The target is the flagellar secretion chaperone FliS from Xanthomonadaceae.

Target sequence: MYPSRGNADAYKSAAIHSGVELPPQRKLALLLSGAIDRIRLAETQIQNGQISEKLTTINTVLTILEALRASLDHDGGGEIADRLSSIYTTAEARLVSANAQNDLEGLRAVVRLLTPIEQAFRQLATPSASEPPTEPPSTPTSRHA

Starting minibinder sequence: DPELRRKLRRMEELEDELADAGDDDEDVREKSREYVRLMVEAFAEDGDAAASAVFAGLKFLSQ

Predicted structure:
């Protein structure tokens, strides 16, 4: 594959090129980015005394997180799915508490929890970041070994 | 599996530290970078099958 770059690289390139729909990791990153932006909007709404708007904003975030948690395959997803479920559950619980108390620090804590998850899914959506270089340029004679 | 469990345990520690972080933006940024690395590595070790299983329901969310 790497040494023979023809079929494997063409296959991966064709999959990326034909991916008119977003990769799942990119969809997750966008949903999480939208949730984070809304939590930050809710901070501003609290600071401006817009409490009714803040309630609606946080309810939207809770709906996003519940949908993300419900989309996990707990039976087949292994320990990673369990970890994500725990994170989403913790974020939901912290948001409910912060929402009831207009707690700016509580909202900021949730942003700190979700931000690295969003960033991880962004990295997973860019497969070149995790693949080795196609070829070092220095040894022209053989590619195996 | 022992390596994956060790990474997941460290991620759980980082989650608590990030939630309770103070005003030290540099410390938060460093912990966030470690979390990202561990999560990306965990997905790479579990392969495409686990990632596909975790994301199976996403098409229902894109209404």
């Amino acid at each position: 594959m790497y040494p023979s770059r023809g079929n494997a690289d063409a296959y991966k390139s064709a999959a990326i090129h034909s991916g008119v729909e977003l990769p799942p990791q990119r969809k997750l990153a966008l949903l999480l980015s939208g949730a984070i932006d809304r939590i930050r909007l809710a901070e501003t709404q609290i600071q401006n005394g817009q409490i009714s708007e803040k309630l609606t904003t946080i309810n939207t975030v809770l709906t996003i997180l519940e949908a993300l948690r419900a989309s996990l395959d707990h039976d087949g997803g292994g320990e990673i799915a369990d970890r994500l479920s725990s994170i989403y559950t913790t974020a939901e619980a912290r948001l409910v508490s912060a929402n009831a108390q207009n707690d700016l620090e509580g909202l900021r804590a949730v942003v700190r929890l979700l931000t690295p998850i969003e960033q991880a899914f962004r990295q997973l959506a860019t497969p070149s970041a995790s693949e080795p270089p196609t070829e070092p340029p220095s040894t022209p004679t053989s590619r195996h070994a | 599996d022992p390596e994956l469990r060790r990474k997941l345990r460290r991620m759980e520690e980082l989650e608590d530290e990030l939630a309770d972080a103070g005003d030290d933006d540099e410390d938060v940024r460093e912990k966030s970078r470690e979390y990202v690395r561990l999560m990306v590595e965990a997905f790479a070790e579990d392969g495409d099958a686990a990632a596909s299983a975790v994301f199976a329901g996403l098409k229902f969310l894109s209404q």

Every structure and outcome described here is a computed prediction, not an experimental measurement.

## Design 1: F60->R

F60->R is worth a look, because it is predicted to impair binding severely. Position 60, in the binder's third helix, makes no lasting contact with the target as either phenylalanine or arginine. Binder L58 picks up a contact with target S71, but nothing at the interface explains so large a loss. The starting design remains the parent sequence, the best so far and the one on which new edits are made.

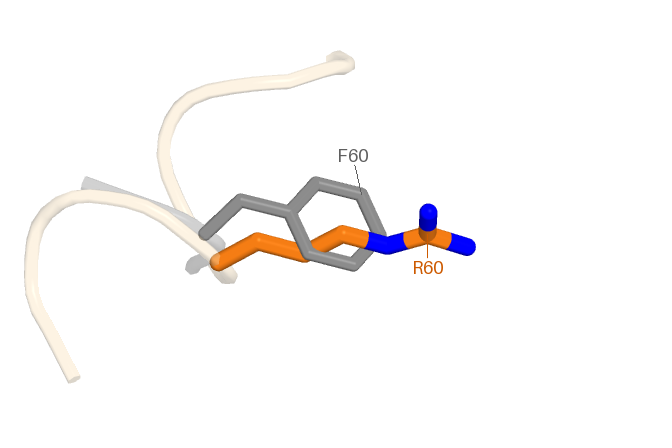
F60->R, with the old side chain in gray and the new one in orange; target residues, blue in close-ups, are too distant to appear here. Only one of the repeated predictions is pictured each time, with dashes for its possible hydrogen bonds; the description keeps to bonds found in a majority of the models.

## Design 2: R5->H and A53->H

Together, R5->H and A53->H are expected to weaken binding. In the binder's first helix, R5 forms a salt bridge with target E79, whereas the shorter, mostly neutral histidine makes only a hydrogen bond. In the third helix, A53 rests against target G77, while the bulkier H53 meets target L72 instead. Nearby, binder F55 loses target Q25 and binder L58 loses target P24. Either the missing charge or a disturbed third helix could be responsible, and neither edit is kept.

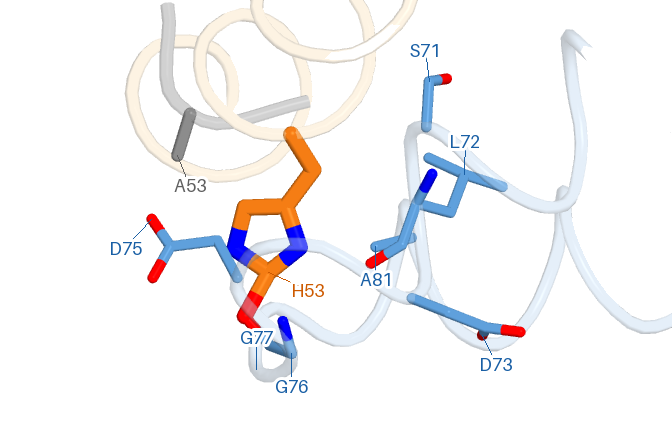
A53->H, with target residues including S71, L72, D73 and G77.

## Design 3: V36->T

Following V36->T, the modelled complex shows improved binding. V36, in the binder's second helix, lies against target P116 and A120. Threonine is about the same size but carries a hydroxyl: it stays against target A120, reaches Q119 and hydrogen bonds to the backbone of P116. Elsewhere, binder M39 gains target L84, and binder A42 and A50 gain target I80. The likely benefit is a polar anchor added without extra bulk. This design becomes the parent sequence.

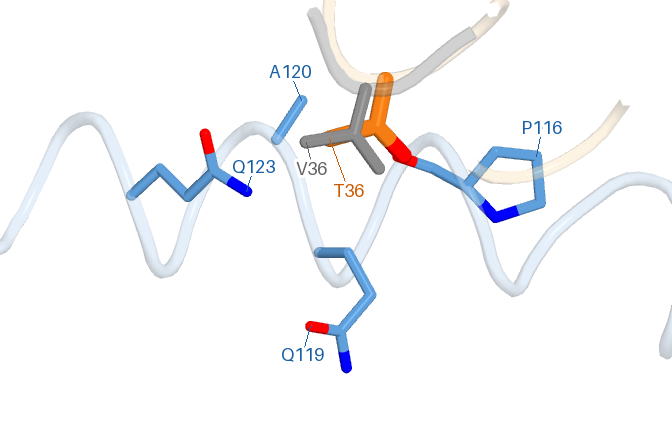
V36->T beside target P116, Q119, A120 and Q123.

## Design 4: Y35->M and A53->S

On this prediction, Y35->M with A53->S would make binding no different. Methionine preserves the contact that Y35 makes from the second helix to target P116. In the parent sequence, A53 now nestles against target D73, G76 and G77 and shares a backbone hydrogen bond with D73; serine only grazes this loop. Meanwhile, binder E15 gains contacts with target T90 and L113, and binder A19 with target R94, which may offset the loss. The parent sequence stays as it is.

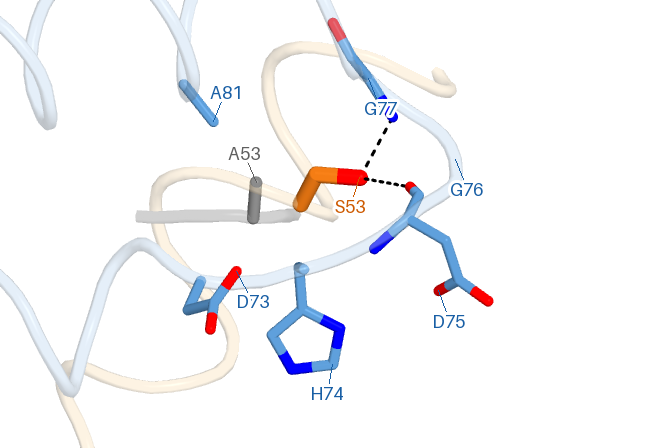
A53->S beside target A81 and the target loop from D73 to G77.

## Design 5: E15->P and V28->T

The bottom line on E15->P with V28->T is poorer predicted binding. E15, in the binder's first helix, forms a salt bridge with target R83 and leans on target I87. Proline still touches I87, but it has no charge and tends to distort helices. In the second helix, T28 only brushes target R112, where valine sat closely. The salt bridge from binder R5 to target E79 also disappears. Proline is a natural suspect, though the pair cannot be separated, and both edits are dropped.

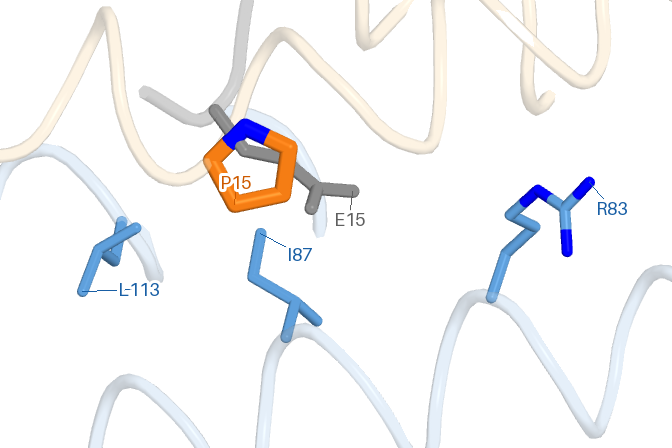
E15->P with target R83, I87 and L113.

## Design 6: D20->N

D20->N is instructive, because it leaves predicted binding about where it was. D20, at the end of the binder's first helix, forms a salt bridge with target R94, and the neutral asparagine holds no stable contact. However, the backbone of binder A19 now hydrogen bonds to that arginine. The bridge seems to be either minor or easily replaced. The parent sequence keeps D20.

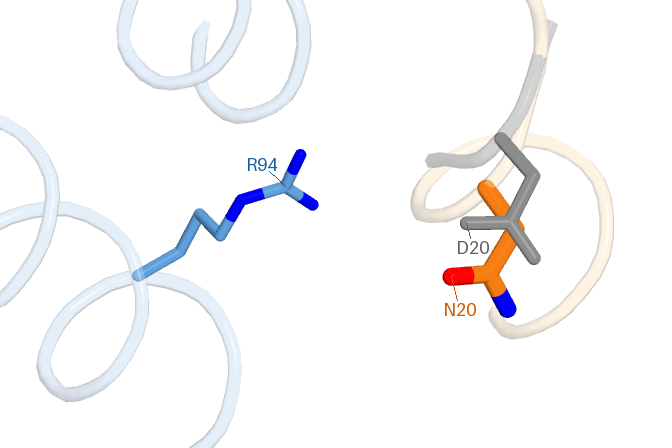
D20->N next to target R94.

## Design 7: A19->I and F60->R

A19->I combined with F60->R is expected to improve binding. Near the end of the first helix, I19 retains alanine's backbone hydrogen bond to target R112 and its contact with target L113, while offering more hydrophobic surface. R60 again has no lasting partner. Binder E15, Y35 and V54 gain target L113, I117 and L72, respectively. Binder D23 moves away from the like charge of target E105, and binder A50 leaves target I80.

Since F60->R alone does badly in design 1, A19->I is the more plausible source of the gain, but it is not tested alone and the background has changed. Both edits enter the parent sequence.

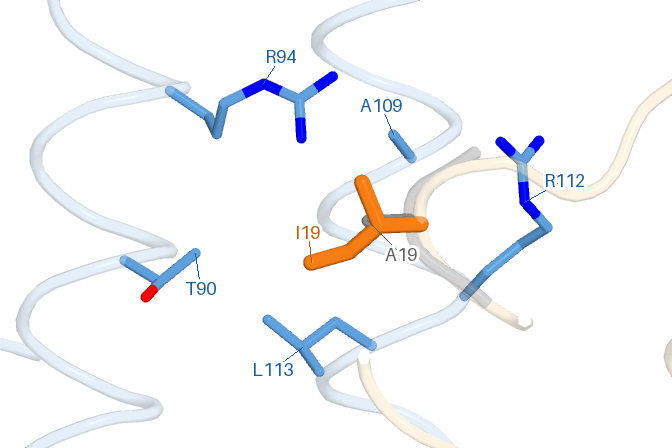
A19->I among target T90, R94, A109, R112 and L113.

## Design 8: S62->I

After S62->I, the complex shows essentially unchanged binding in the model. S62, in the binder's C-terminal tail, only skims target K27, and isoleucine finds no steady partner. A hydrophobic side chain presumably adds little when it has nothing to bury itself against. The edit is not kept.

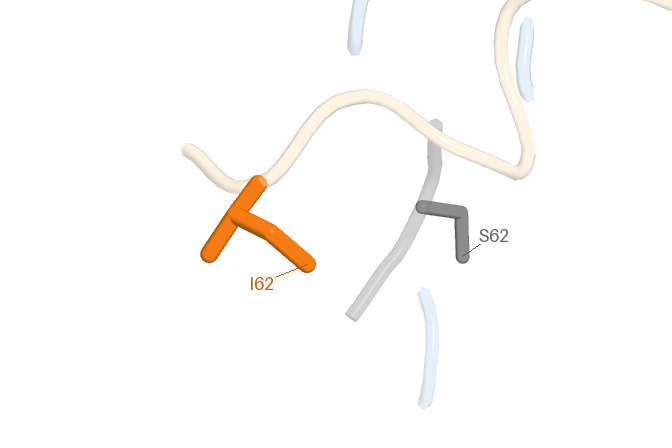
S62->I, with the old binder laid onto the new pose and no target residue near enough to draw.

## Design 9: M39->L and G57->V

As predicted here, M39->L with G57->V would make binding weaker. From the second helix, M39 reaches a hydrophobic patch formed by target L84, I117, A120 and F121. The shorter, branched leucine retains only I117 and A120. In the third helix, V57 presses on target S71, which glycine hardly reached, while binder A53 loses its backbone bond to target D73 and binder V54 loses target L72. Reduced reach at 39 and crowding at 57 are both reasonable explanations. Neither edit is carried forward.

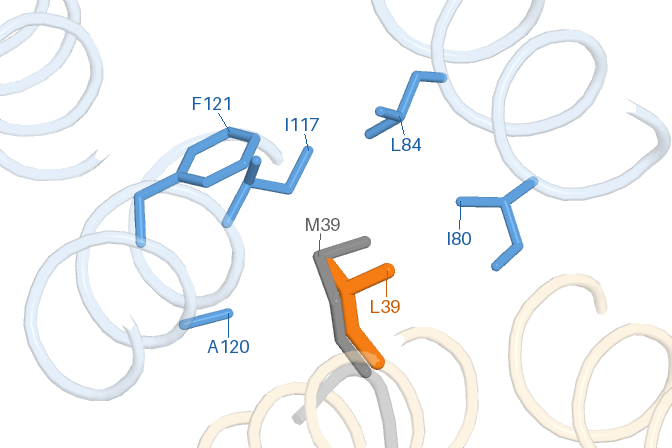
M39->L with target I80, L84, I117, A120 and F121.

## Design 10: F43->L and V54->N

For F43->L with V54->N, the computed verdict is poorer binding. F43, in the second helix, spans target I80, F121 and L124, and leucine falls short of F121. V54, in the third helix, sits against target L72, L84 and F121, whereas the polar asparagine makes only glancing contacts. Binder M39 also loses target F121. Both edits thin the packing on the same hydrophobic surface, so either could contribute. The parent sequence is unchanged.

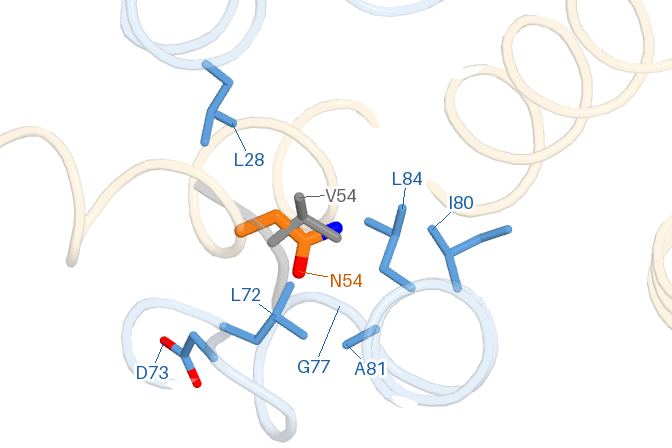
V54->N amid target residues including L72, G77, I80, A81 and L84.

## Design 11: E15->V and V54->F

E15->V with V54->F deserves a look, because the pair sharply impairs predicted binding. V15 stays against target I87 and L113 but gives up glutamate's salt bridge to R83. F54 keeps target L84 and F121 and trades L72 for L28, while binder A53 loses its backbone bond to target D73. The large ring may push the third helix away from that loop, though its effect cannot be separated from the lost charge. Both edits are discarded.

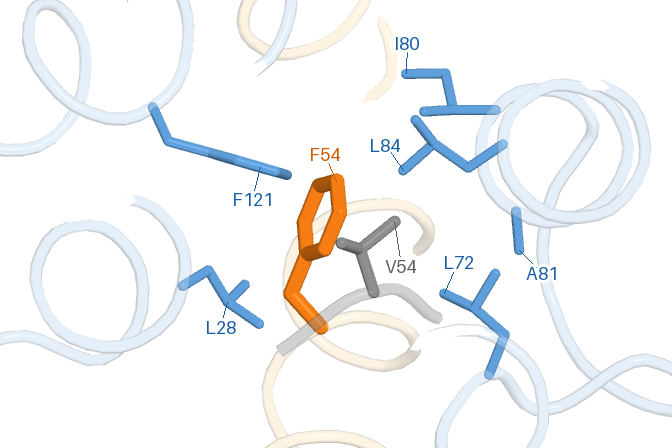
V54->F with target L28, L72, I80, A81, L84 and F121.

## Design 12: M11->Q and E15->V

M11->Q with E15->V is expected to weaken binding greatly. Position 11, in the first helix, only grazes target R83 with either side chain. V15 again loses the R83 salt bridge, and this time touches only target L113. Binder R5 loses its bridge to target E79, and binder Y35 and M39 slip off target I117. Every design that replaces E15 fares worse, which suggests that its charge matters, although each carries a second edit. The parent sequence stands.

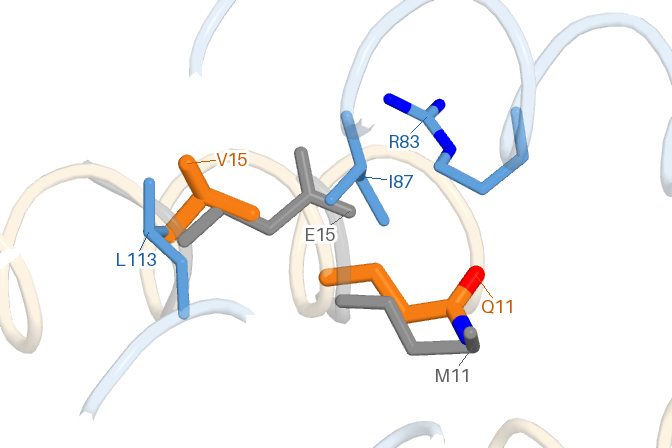
E15->V and M11->Q with target R83, I87 and L113.

## Design 13: V40->I and D46->E

Following V40->I and D46->E, both in the second helix, the predicted complex shows improved binding. I40 meets target A120, Q123 and L124 just as valine did, with a little more bulk. D46 touched only target I80, but the longer E46 lies along target G78, E79 and I80 and hydrogen bonds to the backbone of E79 and I80.

Those residues begin a target helix, where free backbone NH groups generally welcome a carboxylate. That is an appealing explanation, but I40 may share the credit. The gain comes despite some losses, including the salt bridge from binder R5 to target E79. Both edits join the parent sequence.

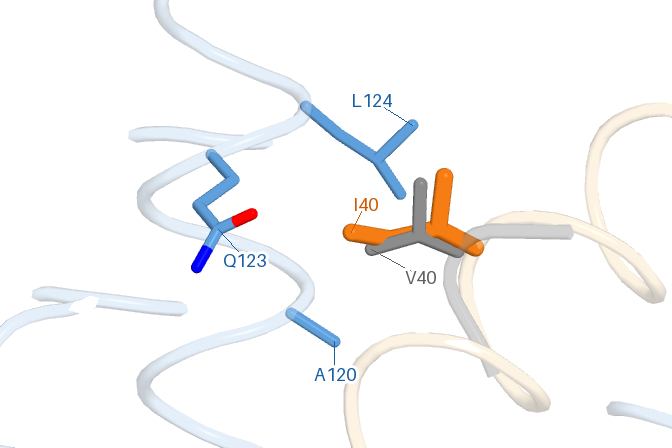
V40->I against target A120, Q123 and L124.

## Design 14: S32->T and F55->V

On this prediction, S32->T with F55->V would make binding weaker. In the second helix, T32 settles against target P116, which serine only brushed. In the third, the ring of F55 covers target P24, Q25 and F121, while valine reaches only P24. Binder L58 also loses its backbone hydrogen bond to target K27. The lost aromatic coverage may outweigh anything threonine adds. Neither edit is kept.

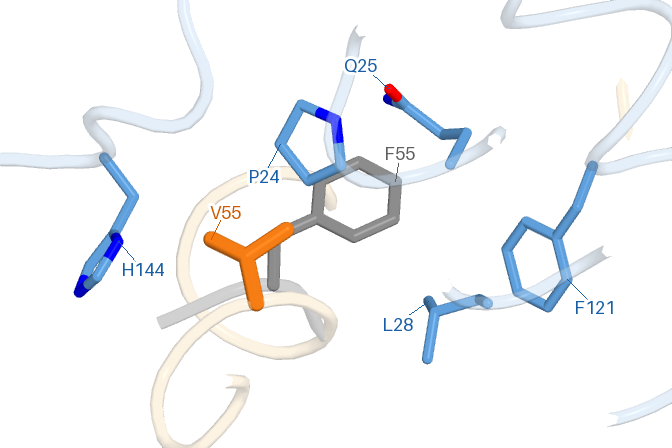
F55->V with target residues including P24, Q25, L28 and F121.

## Design 15: Y35->H

The bottom line on Y35->H is that predicted binding is essentially unaffected. Tyrosine lies on target P116 and I117, and the smaller histidine ring keeps only P116. Other contacts shift in both directions: binder M39 regains target F121, for example, while binder A42 leaves target I80. Together with design 4, this suggests that position 35 tolerates various side chains that reach target P116. The parent sequence retains tyrosine.

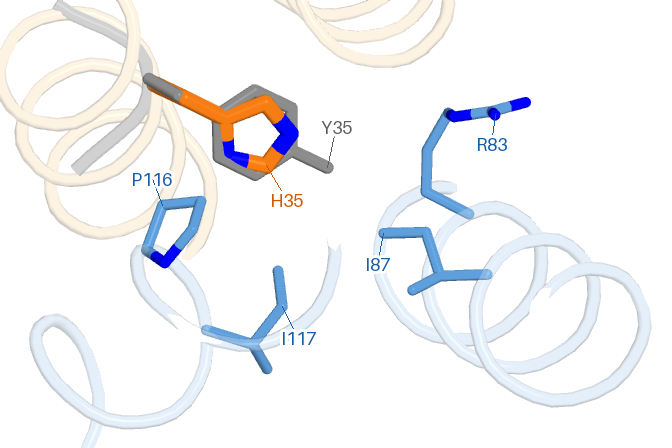
Y35->H with target R83, I87, P116 and I117.

## Design 16: V54->N

V54->N on its own merits attention, because it is predicted to impair binding. Valine fills a nonpolar pocket lined by target L72, A81, L84 and F121. Asparagine merely skims target S71, L72 and D73, and binder A53 loses its backbone bond to D73. The amide is probably a poor match for a pocket with few hydrogen bond partners. This edit could therefore account for design 10, leaving the role of F43->L uncertain. V54 stays.

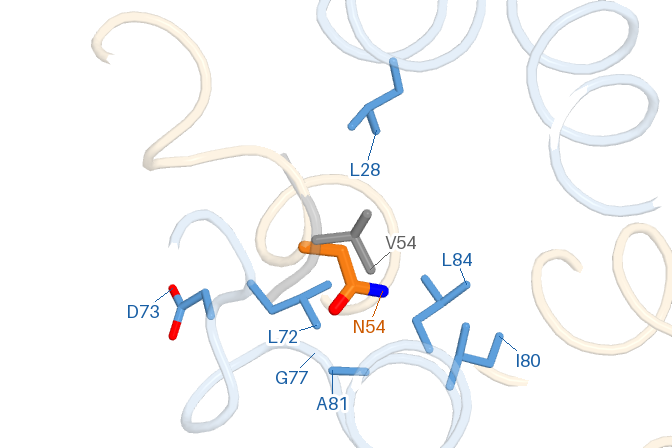
V54->N with target residues including L72, D73, A81 and L84.

## Design 17: A42->V and F55->M

A42->V with F55->M is expected to weaken binding. Position 42, in the second helix, touches target I80 as either alanine or valine. M55 holds target P24 but loses Q25 and F121. In addition, binder E46 no longer rests against target I80, and binder V54 shifts from target L72 to L28. A flexible methionine may be a poor substitute for the flat ring, though valine could also crowd the area around target I80. Both edits are dropped.

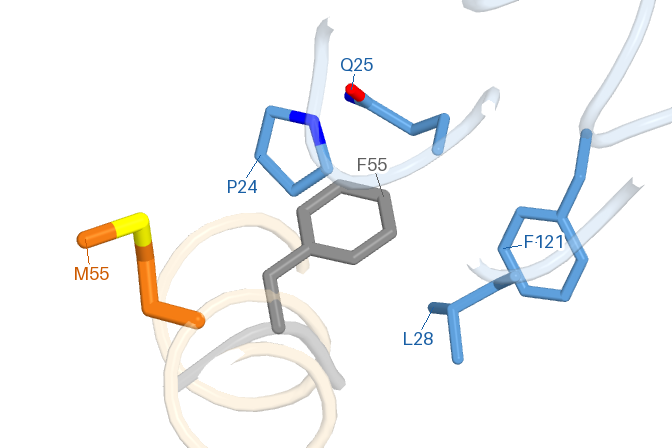
F55->M beside target P24, Q25, L28 and F121.

## Design 18: V54->N and F55->M

With V54->N and F55->M, the modelled complex shows impaired binding. N54 again fails to fill valine's pocket, making only light contact with target G77, I80 and A81. M55 keeps target Q25 but loses P24, and neither position now reaches target F121. Because V54->N is harmful alone, this design says little about methionine. The parent sequence is retained.

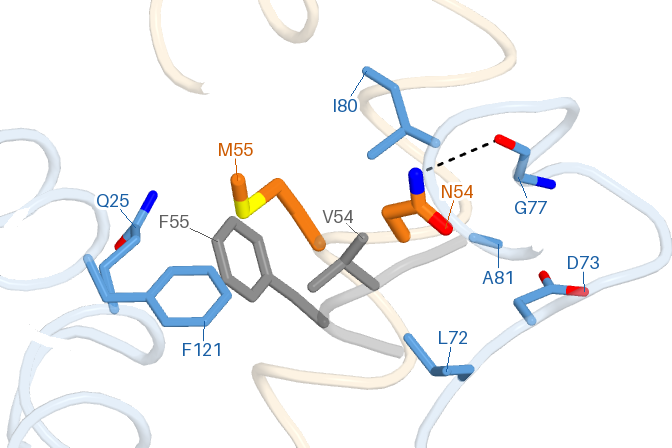
V54->N and F55->M with target residues including Q25, L72, I80, A81 and F121.

## Design 19: Y35->H and F55->M

By this prediction, Y35->H with F55->M would make binding weaker. H35 again keeps target P116 and loses I117. M55 touches target P24 and Q25 but misses F121, as every replacement for F55 has. Since Y35->H alone is about neutral on the same parent sequence, the evidence points to F55->M, plausibly through the lost contact between aromatic rings. Neither edit is adopted.

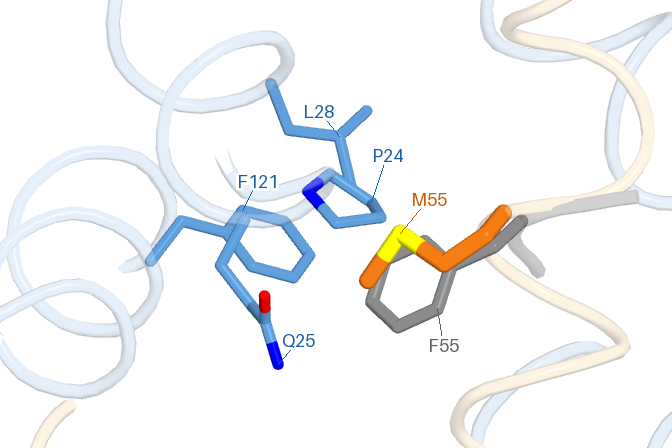
F55->M with target P24, Q25, L28 and F121.

## What FliS wants from a binder

The best sequence overall is design 13, which carries A19->I, V36->T, V40->I, D46->E and F60->R. It is predicted to bind far better than the starting design, and its interface is modelled with confidence.

Final sequence: DPELRRKLRRMEELEDELIDAGDDDEDVREKSREYTRLMIEAFAEEGDAAASAVFAGLKRLSQ

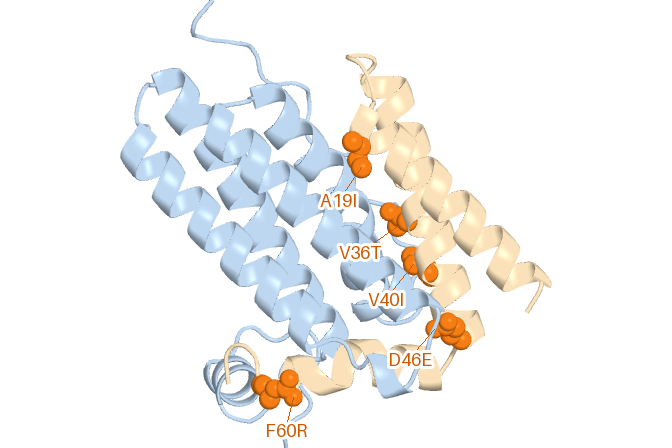
The whole final complex, with the target in pale blue, the binder in pale orange and the side chains that differ from the start as orange spheres.

The predictions favor a binder that covers the hydrophobic surface around target L72, I80, L84, A120 and F121 with closely fitting side chains. The best supported choices are a compact, nonpolar valine at binder position 54 and an aromatic ring at 55. Binder M39 and F43 also appear worth keeping, and isoleucines at 19 and 40 accompany predicted gains, although all of these are judged from paired edits.

Around that core, the predictions favor well placed polar groups: threonine at binder position 36 for the backbone of target P116, glutamate at 46 for the backbone of target E79 and I80, and glutamate at 15 opposite target R83. Binder positions 20, 35 and 62 tolerate the edits tried without a predicted benefit.

The predictions disfavor asparagine at binder position 54 and, on paired evidence, a large ring there, loss of the ring at 55, or valine or proline at 15. Binder R60 is in the final sequence, but it has no steady target contact and is strongly disfavored when introduced alone, so its presence is no evidence that the target wants it.